# Fitting a minibinder to the SEC14-like protein 2 GOLD domain

A phenylalanine sits in a loop beside a leucine, with strands on either side. This is our site on the target, the GOLD domain of human SEC14-like protein 2. Every structure and binding effect here is a model's prediction, not an experimental finding.

Target: KQQYEHSVQISRGSSHQVEYEILFPGCVLRWQFMSDGADVGFGIFLKTKMGERQRAGEMTEVLPNQRYNSHLVPEDGTLTCSDPGIYVLRFDNTYSFIHAKKVNFTVEV

Starting binder, 88 residues: RELSPAELLRRMREVVERARSGRGDEKELQRRFLQLFFALLEQIGRDPALRRELSAVGEEFASAFDGETQAALRSRMNRRAQAVRAAQ

Modelled complex:
């Protein structure tokens, strides 16, 4: 078990997005995350416009959004980025009516 | 006095041309290129045209070297981009 570089609390009905710029094709994104006490949604998207924050539906889905039981077992993975651009890791709690989610995560580029 | 983005790009392209010619010290060319690249990266914010040009010139430079050197240069440039974004 490793110390995570980032921690975020995501309100019920909300999501949290973190952007990573990939300048060159073939670079690898690596991530690991755990949530506290409950599952969380996670997906990776590629922005279609520079500069502005985009909603999930406005971006190209690169890793399908899914719910992960990351409170039971840490989730980790890699993505070889075939296109340059701004990749967005999105932690999704939009489906939760009651619970905030605490997510600890690390991302390496 | 800081150089303008246009002047930084122009100088970077000169270094690319030297690298492609096979003349000069590779380590010195790499040091100079990265210095110019990082200076521009610090200035450009989210300007999409300049970011595209910066990525293109970085790729042109890296491609002048063998695969291992290319990968190392790309990694250094990507990591600096993340550090610059994190500082904002």
């Amino acid at each position: 078990k490793q110390q995570y570089e980032h921690s975020v609390q995501i309100s019920r009905g909300s999501s949290h997005q973190v952007e990573y710029e990939i300048l060159f094709p073939g670079c690898v994104l690596r991530w690991q995350f755990m949530s506290d006490g409950a599952d969380v949604g996670f997906g990776i998207f590629l922005k279609t416009k520079m500069g502005e924050r985009q909603r999930a539906g406005e971006m190209t889905e690169v890793l399908p959004n899914q719910r992960y039981n990351s409170h039971l077992v840490p989730e980790d993975g890699t993505l070889t980025c075939s296109d340059p651009g701004i990749y967005v890791l999105r932690f999704d709690n939009t489906y939760s009516f009651i619970h905030a989610k605490k997510v600890n995560f690390t991302v390496e580029v | 006095r800081e150089l303008s983005p246009a002047e930084l790009l122009r100088r970077m392209r000169e270094v690319v041309e030297r690298a492609r010619s096979g003349r000069g010290d590779e380590k010195e060319l790499q040091r100079r290129f990265l210095q110019l690249f990082f200076a521009l990266l610090e200035q450009i914010g989210r300007d999409p045209a300049l970011r595209r040009e910066l990525s293109a010139v970085g790729e042109e430079f890296a491609s002048a070297f063998d695969g291992e050197t290319q990968a190392a240069l790309r990694s250094r440039m990507n990591r600096r981009a993340q550090a610059v974004r994190a500082a904002q």

Each candidate is made from, and compared with, the best so far: the working design.

## Gln82Val

Q: Binder Gln82, on helix 4, touches target Tyr20 and Val109 and hydrogen-bonds to the target's Glu21 backbone. Which way does valine move binding?

A: Predicted binding probably deteriorates, so glutamine stays. No reliable pose emerges; short, branched valine may lack the reach.

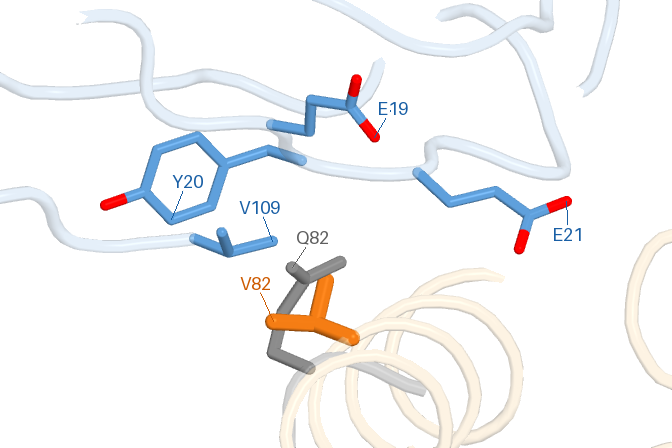
Gln82Val, old side chain gray and new orange, with target Glu19, Tyr20, Glu21 and Val109 in blue. These views use one predicted model apiece and draw its polar contacts as dashes; the description keeps to bonds found in a majority of the models.

## Asn78Gln

Q: Binder Asn78, on helix 4, hydrogen-bonds to the target's Leu23 backbone and touches its Val109. Does glutamine make a better or worse binder?

A: A better one, by prediction, and it becomes the working design. Gln78 keeps both contacts and adds a bond to the target's Glu21 backbone, plausibly through its extra methylene's reach.

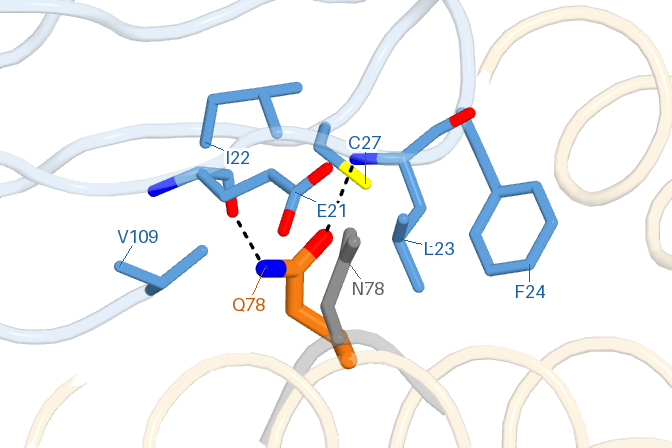
Asn78Gln with target Glu21, Leu23 and Val109.

## Arg51Ser

Q: Binder Arg51, on helix 3, forms a salt bridge with target Glu21. Does serine affect binding at all?

A: Yes, it greatly weakens predicted binding and is dropped. The pose is uncertain; losing the charge pair is the likely cause.

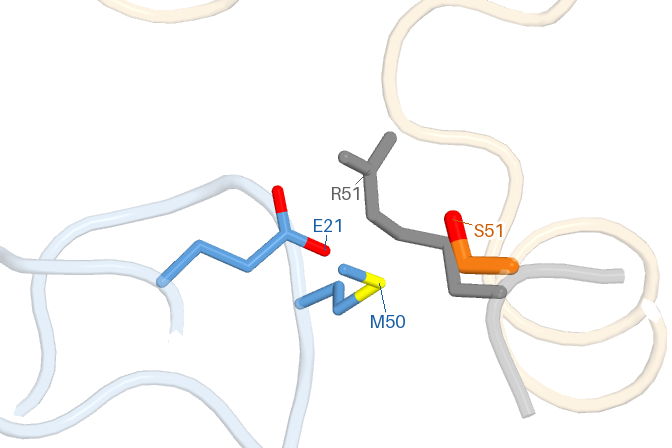
Arg51Ser with target Glu21 and Met50.

## Glu59Asn/Ser75Gln

Q: Binder Glu59, on helix 3, rests against target Phe24; binder Ser75, on helix 4, has no steady partner. Which way does binding go?

A: Sharply downward in the model, so neither is kept. With no dependable pose, we cannot say why.

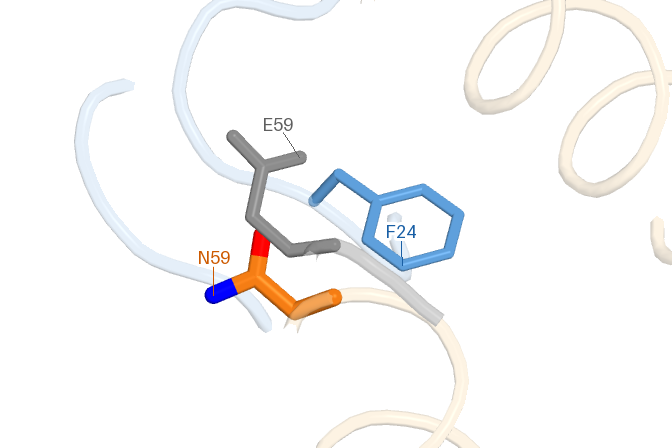
Glu59Asn with target Phe24.

## Ser21Arg/Gln82Glu

Q: Binder Ser21, on helix 1, makes no lasting contact; Gln82 meets target Tyr20 and the Glu21 backbone. Better binder or worse?

A: Neither: predicted binding stays comparable, and the working design stands. Binder Arg21 remains unengaged. Glu82 keeps target Tyr20 without the hydrogen bond, suggesting that bond is dispensable.

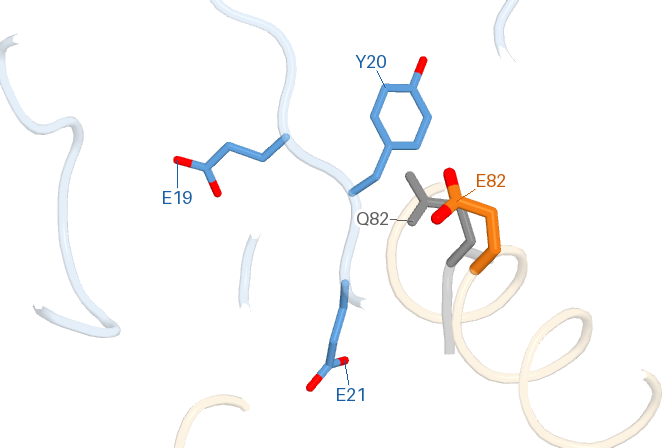
Gln82Glu with target Glu19, Tyr20 and Glu21.

## Met77Trp

Q: Binder Met77, on helix 4, lies against target Phe24. Does tryptophan do anything?

A: Yes, it weakens computed binding, so methionine stays. Trp77 still meets Phe24, and contacts appear elsewhere, including binder Phe37 against that ring. Contacts alone don't explain the loss; perhaps flexible methionine fits more comfortably.

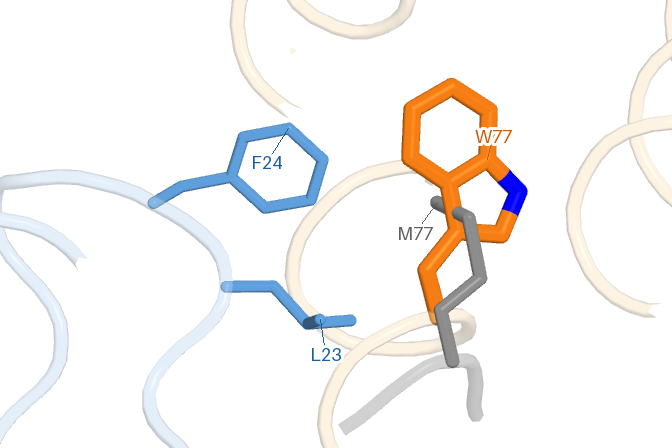
Met77Trp with target Leu23 and Phe24.

## Arg23Glu

Q: Arg23, in a binder loop, has no regular target partner. Where does reversing its charge take binding?

A: In neither direction, by prediction, and arginine stays. The glutamate is equally unengaged, which likely explains this, although binder Arg46 now touches target Met50.

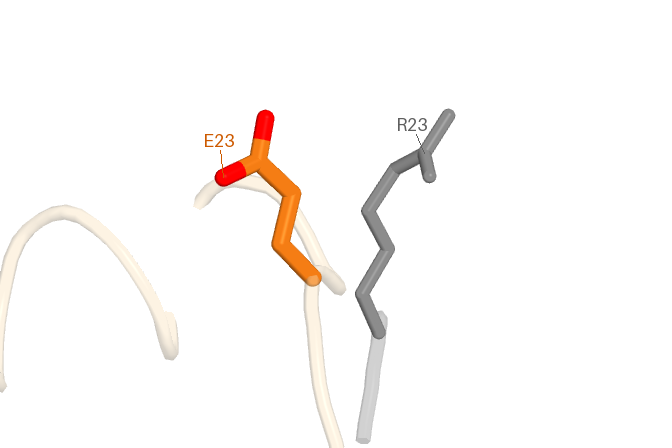
Arg23Glu, with no target residue near enough to draw.

## Gly58Tyr

Q: Binder Gly58, on helix 3, grazes target Phe24. Is the tyrosine version better or worse?

A: Far worse in the model, and discarded. No convincing pose forms; the bulky ring may crowd a helix that must lie close.

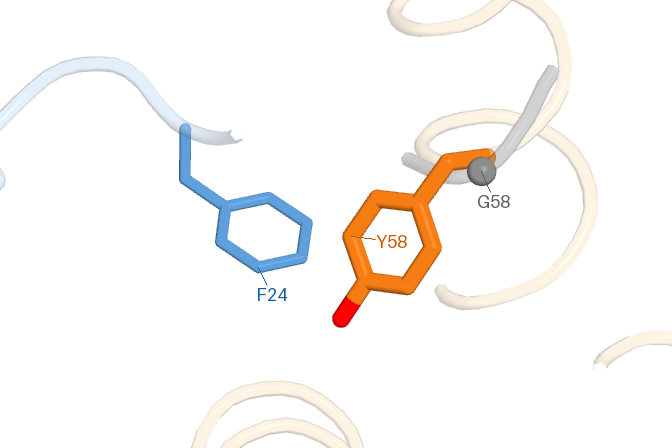
Gly58Tyr with target Phe24, the old binder overlaid on the new pose.

## Arg46Phe/Arg51Asn

Q: Arg46, in a binder loop, brushes target Met50, while Arg51 pairs with target Glu21. Does replacing both matter?

A: Yes, predicted binding falls steeply, and both arginines stay. The pose is unresolved. As with Arg51Ser, we suspect the lost salt bridge, though Phe46 may contribute.

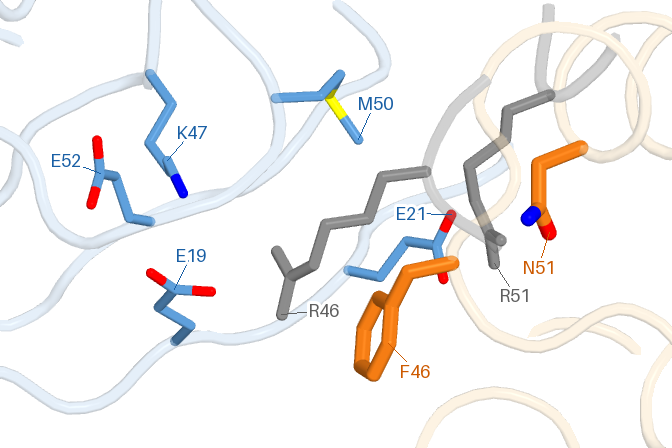
Arg46Phe/Arg51Asn with target Glu21 and Met50.

## Glu59Asn/Ser75Gln/Gln82Glu

Q: Binder Glu59 touches target Phe24, Ser75 lacks a partner, and Gln82 meets target Tyr20 and Glu21. Which way does binding shift?

A: No real shift is predicted, and the working design stands. Asn59 retains target Phe24, while Gln75 and Glu82 only skim the target. Adding Gln82Glu apparently offsets the other pair's earlier penalty, for reasons the contacts leave unclear.

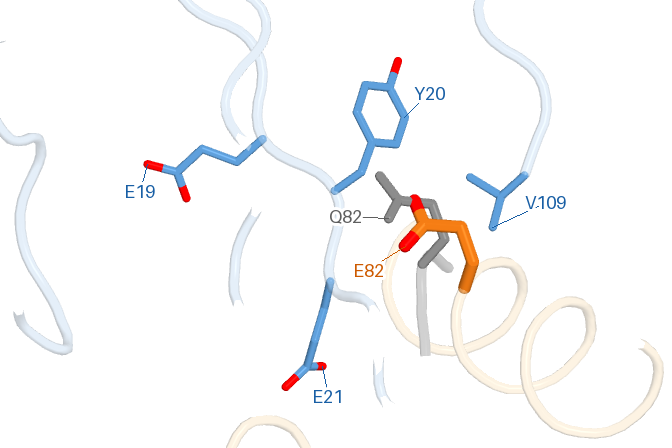
Gln82Glu with target Tyr20, Glu21 and Val109.

## Asp47Met

Q: Asp47, in a binder loop, makes no persistent target contact. Is methionine better or worse?

A: Neither, by prediction, so aspartate stays. Binder Gln78 gains contact with target Ile22, but Met47 finds no partner, probably why little changes.

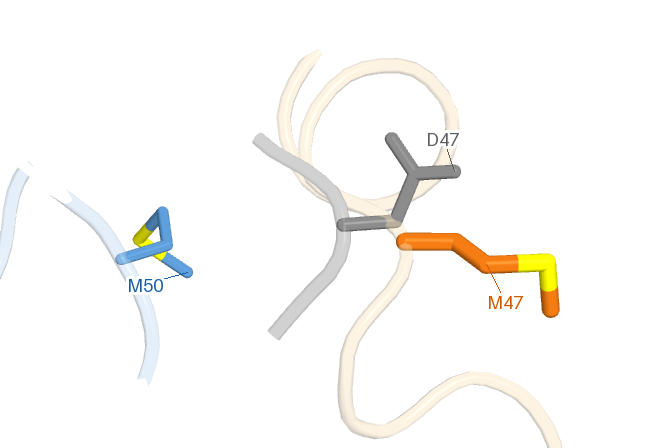
Asp47Met with target Met50.

## Ser55Ala/Ser75Gln/Gln82Glu

Q: Binder Ser55, on helix 3, hydrogen-bonds to the target's Leu23 backbone; Ser75 is unengaged, and Gln82 meets target Tyr20 and Glu21. Does this trio do anything?

A: Yes, it strengthens predicted binding, and all three carry forward. Ala55 nestles against target Phe24, Gln75 touches target Cys27 and bonds to the Val28 backbone, and Glu82 meets target Tyr20 and Val109. Gln78 adds a bond to the target's Phe24 backbone, though Arg85 loses its salt bridge to target Glu19. A snugger fit around the loop seems likely, but no single mutation can claim credit.

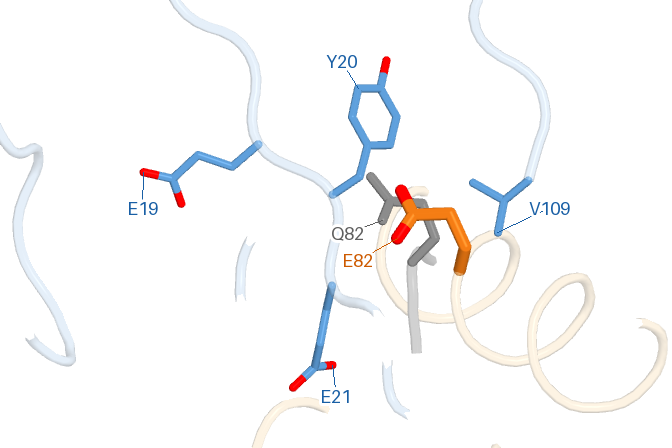
Gln82Glu with target Glu19, Tyr20 and Val109.

## Gln75Trp/Gln78Trp/Ala81Tyr

Q: Both binder glutamines bond to the target's backbone, while Ala81, also on helix 4, grazes target Leu23. Where do three aromatics send binding?

A: Steeply downward in the model, and none is kept. No trustworthy pose remains; the rings probably add crowding while sacrificing the amides' hydrogen bonds.

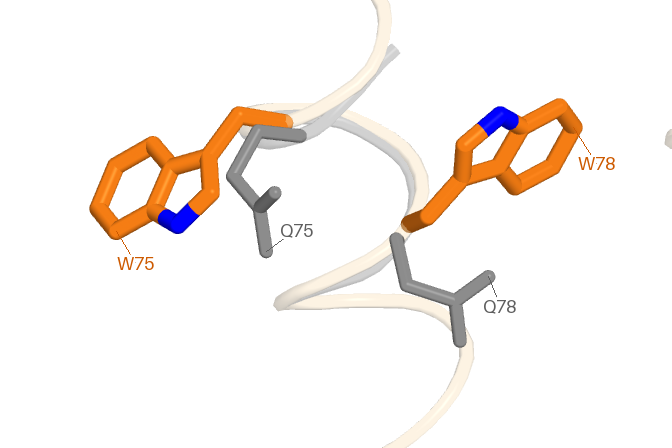
Gln75Trp/Gln78Trp, the old binder overlaid on the new pose, with no target residue near enough to draw.

## Gly58Leu/Arg74Trp/Gln78Asn

Q: Binder Gly58 skims target Phe24, Arg74 on helix 4 leans on it, and Gln78 bonds to the target backbone at Glu21, Leu23 and Phe24. Is this candidate better or worse?

A: Much worse by prediction, and set aside without a credible pose. Bulk near Phe24 and a shorter amide both echo earlier results, but their effects cannot be separated.

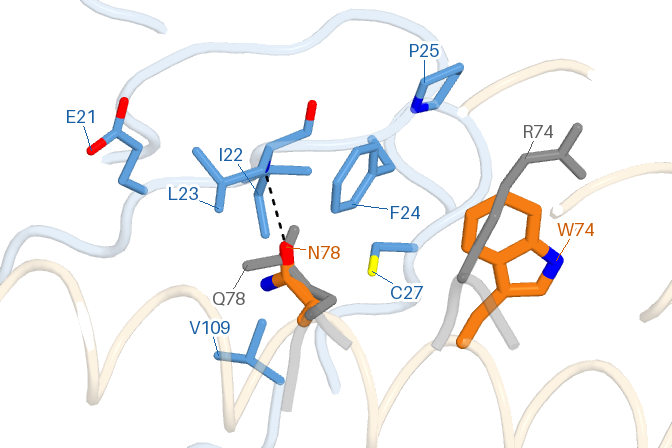
Arg74Trp/Gln78Asn with target Glu21, Leu23, Phe24 and Pro25.

## Glu59Val/Arg85Lys

Q: Binder Glu59 now only brushes target Phe24, and Arg85, on helix 4, bonds to the target's Glu19 backbone. Does this pair change binding?

A: Yes, it strengthens modelled binding, and both are kept. Val59 presses on target Phe24, Lys85 forms a salt bridge with target Glu21, and Arg74 gains a bond to the target's Pro25 backbone. Nonpolar packing, charge pairing or both may be responsible.

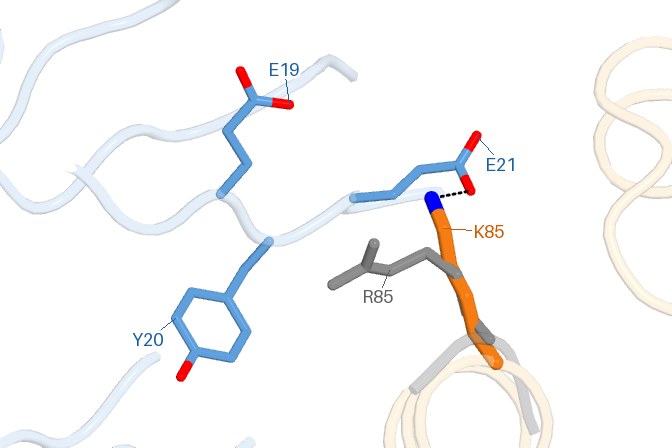
Arg85Lys with target Glu19, Tyr20 and Glu21.

## Ser55Ala/Glu59Val/Ser75Gln/Asn78Gln/Gln82Glu/Arg85Lys

These mutations give the best design overall, predicted to bind far better than the start, with moderate confidence in its interface.

Final binder: RELSPAELLRRMREVVERARSGRGDEKELQRRFLQLFFALLEQIGRDPALRRELAAVGVEFASAFDGETQAALRQRMQRRAEAVKAAQ

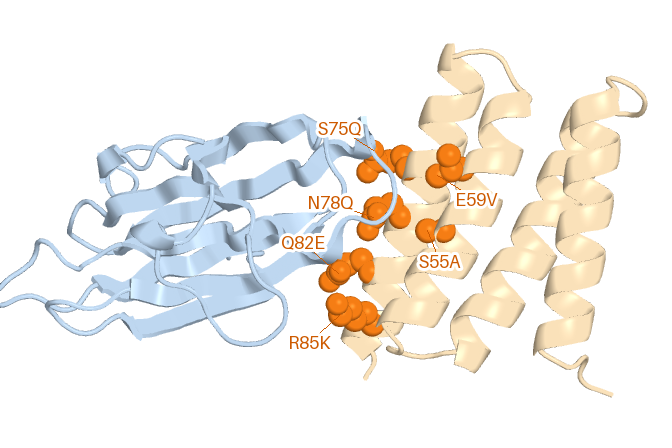
The final complex, target pale blue and binder pale orange, with mutated side chains as orange spheres.

What does this target want? Around its Phe24, the predictions favor close nonpolar packing from binder Phe37, Ala55, Val59 and Met77, with Arg74 alongside and glycine at 58. Along its backbone, they favor long amides: Gln78, the only mutation to help alone, and Gln75, whose value depends on its companions. They also favor positive Arg51 and Lys85 facing target Glu21, and a side chain at 82 long enough to reach target Tyr20.

They argue against removing binder Arg51, shortening Gln78, or forcing bulky groups in at 58, 77 and the neighboring contact positions of helix 4. The mutations tried away from the interface offer no predicted gain.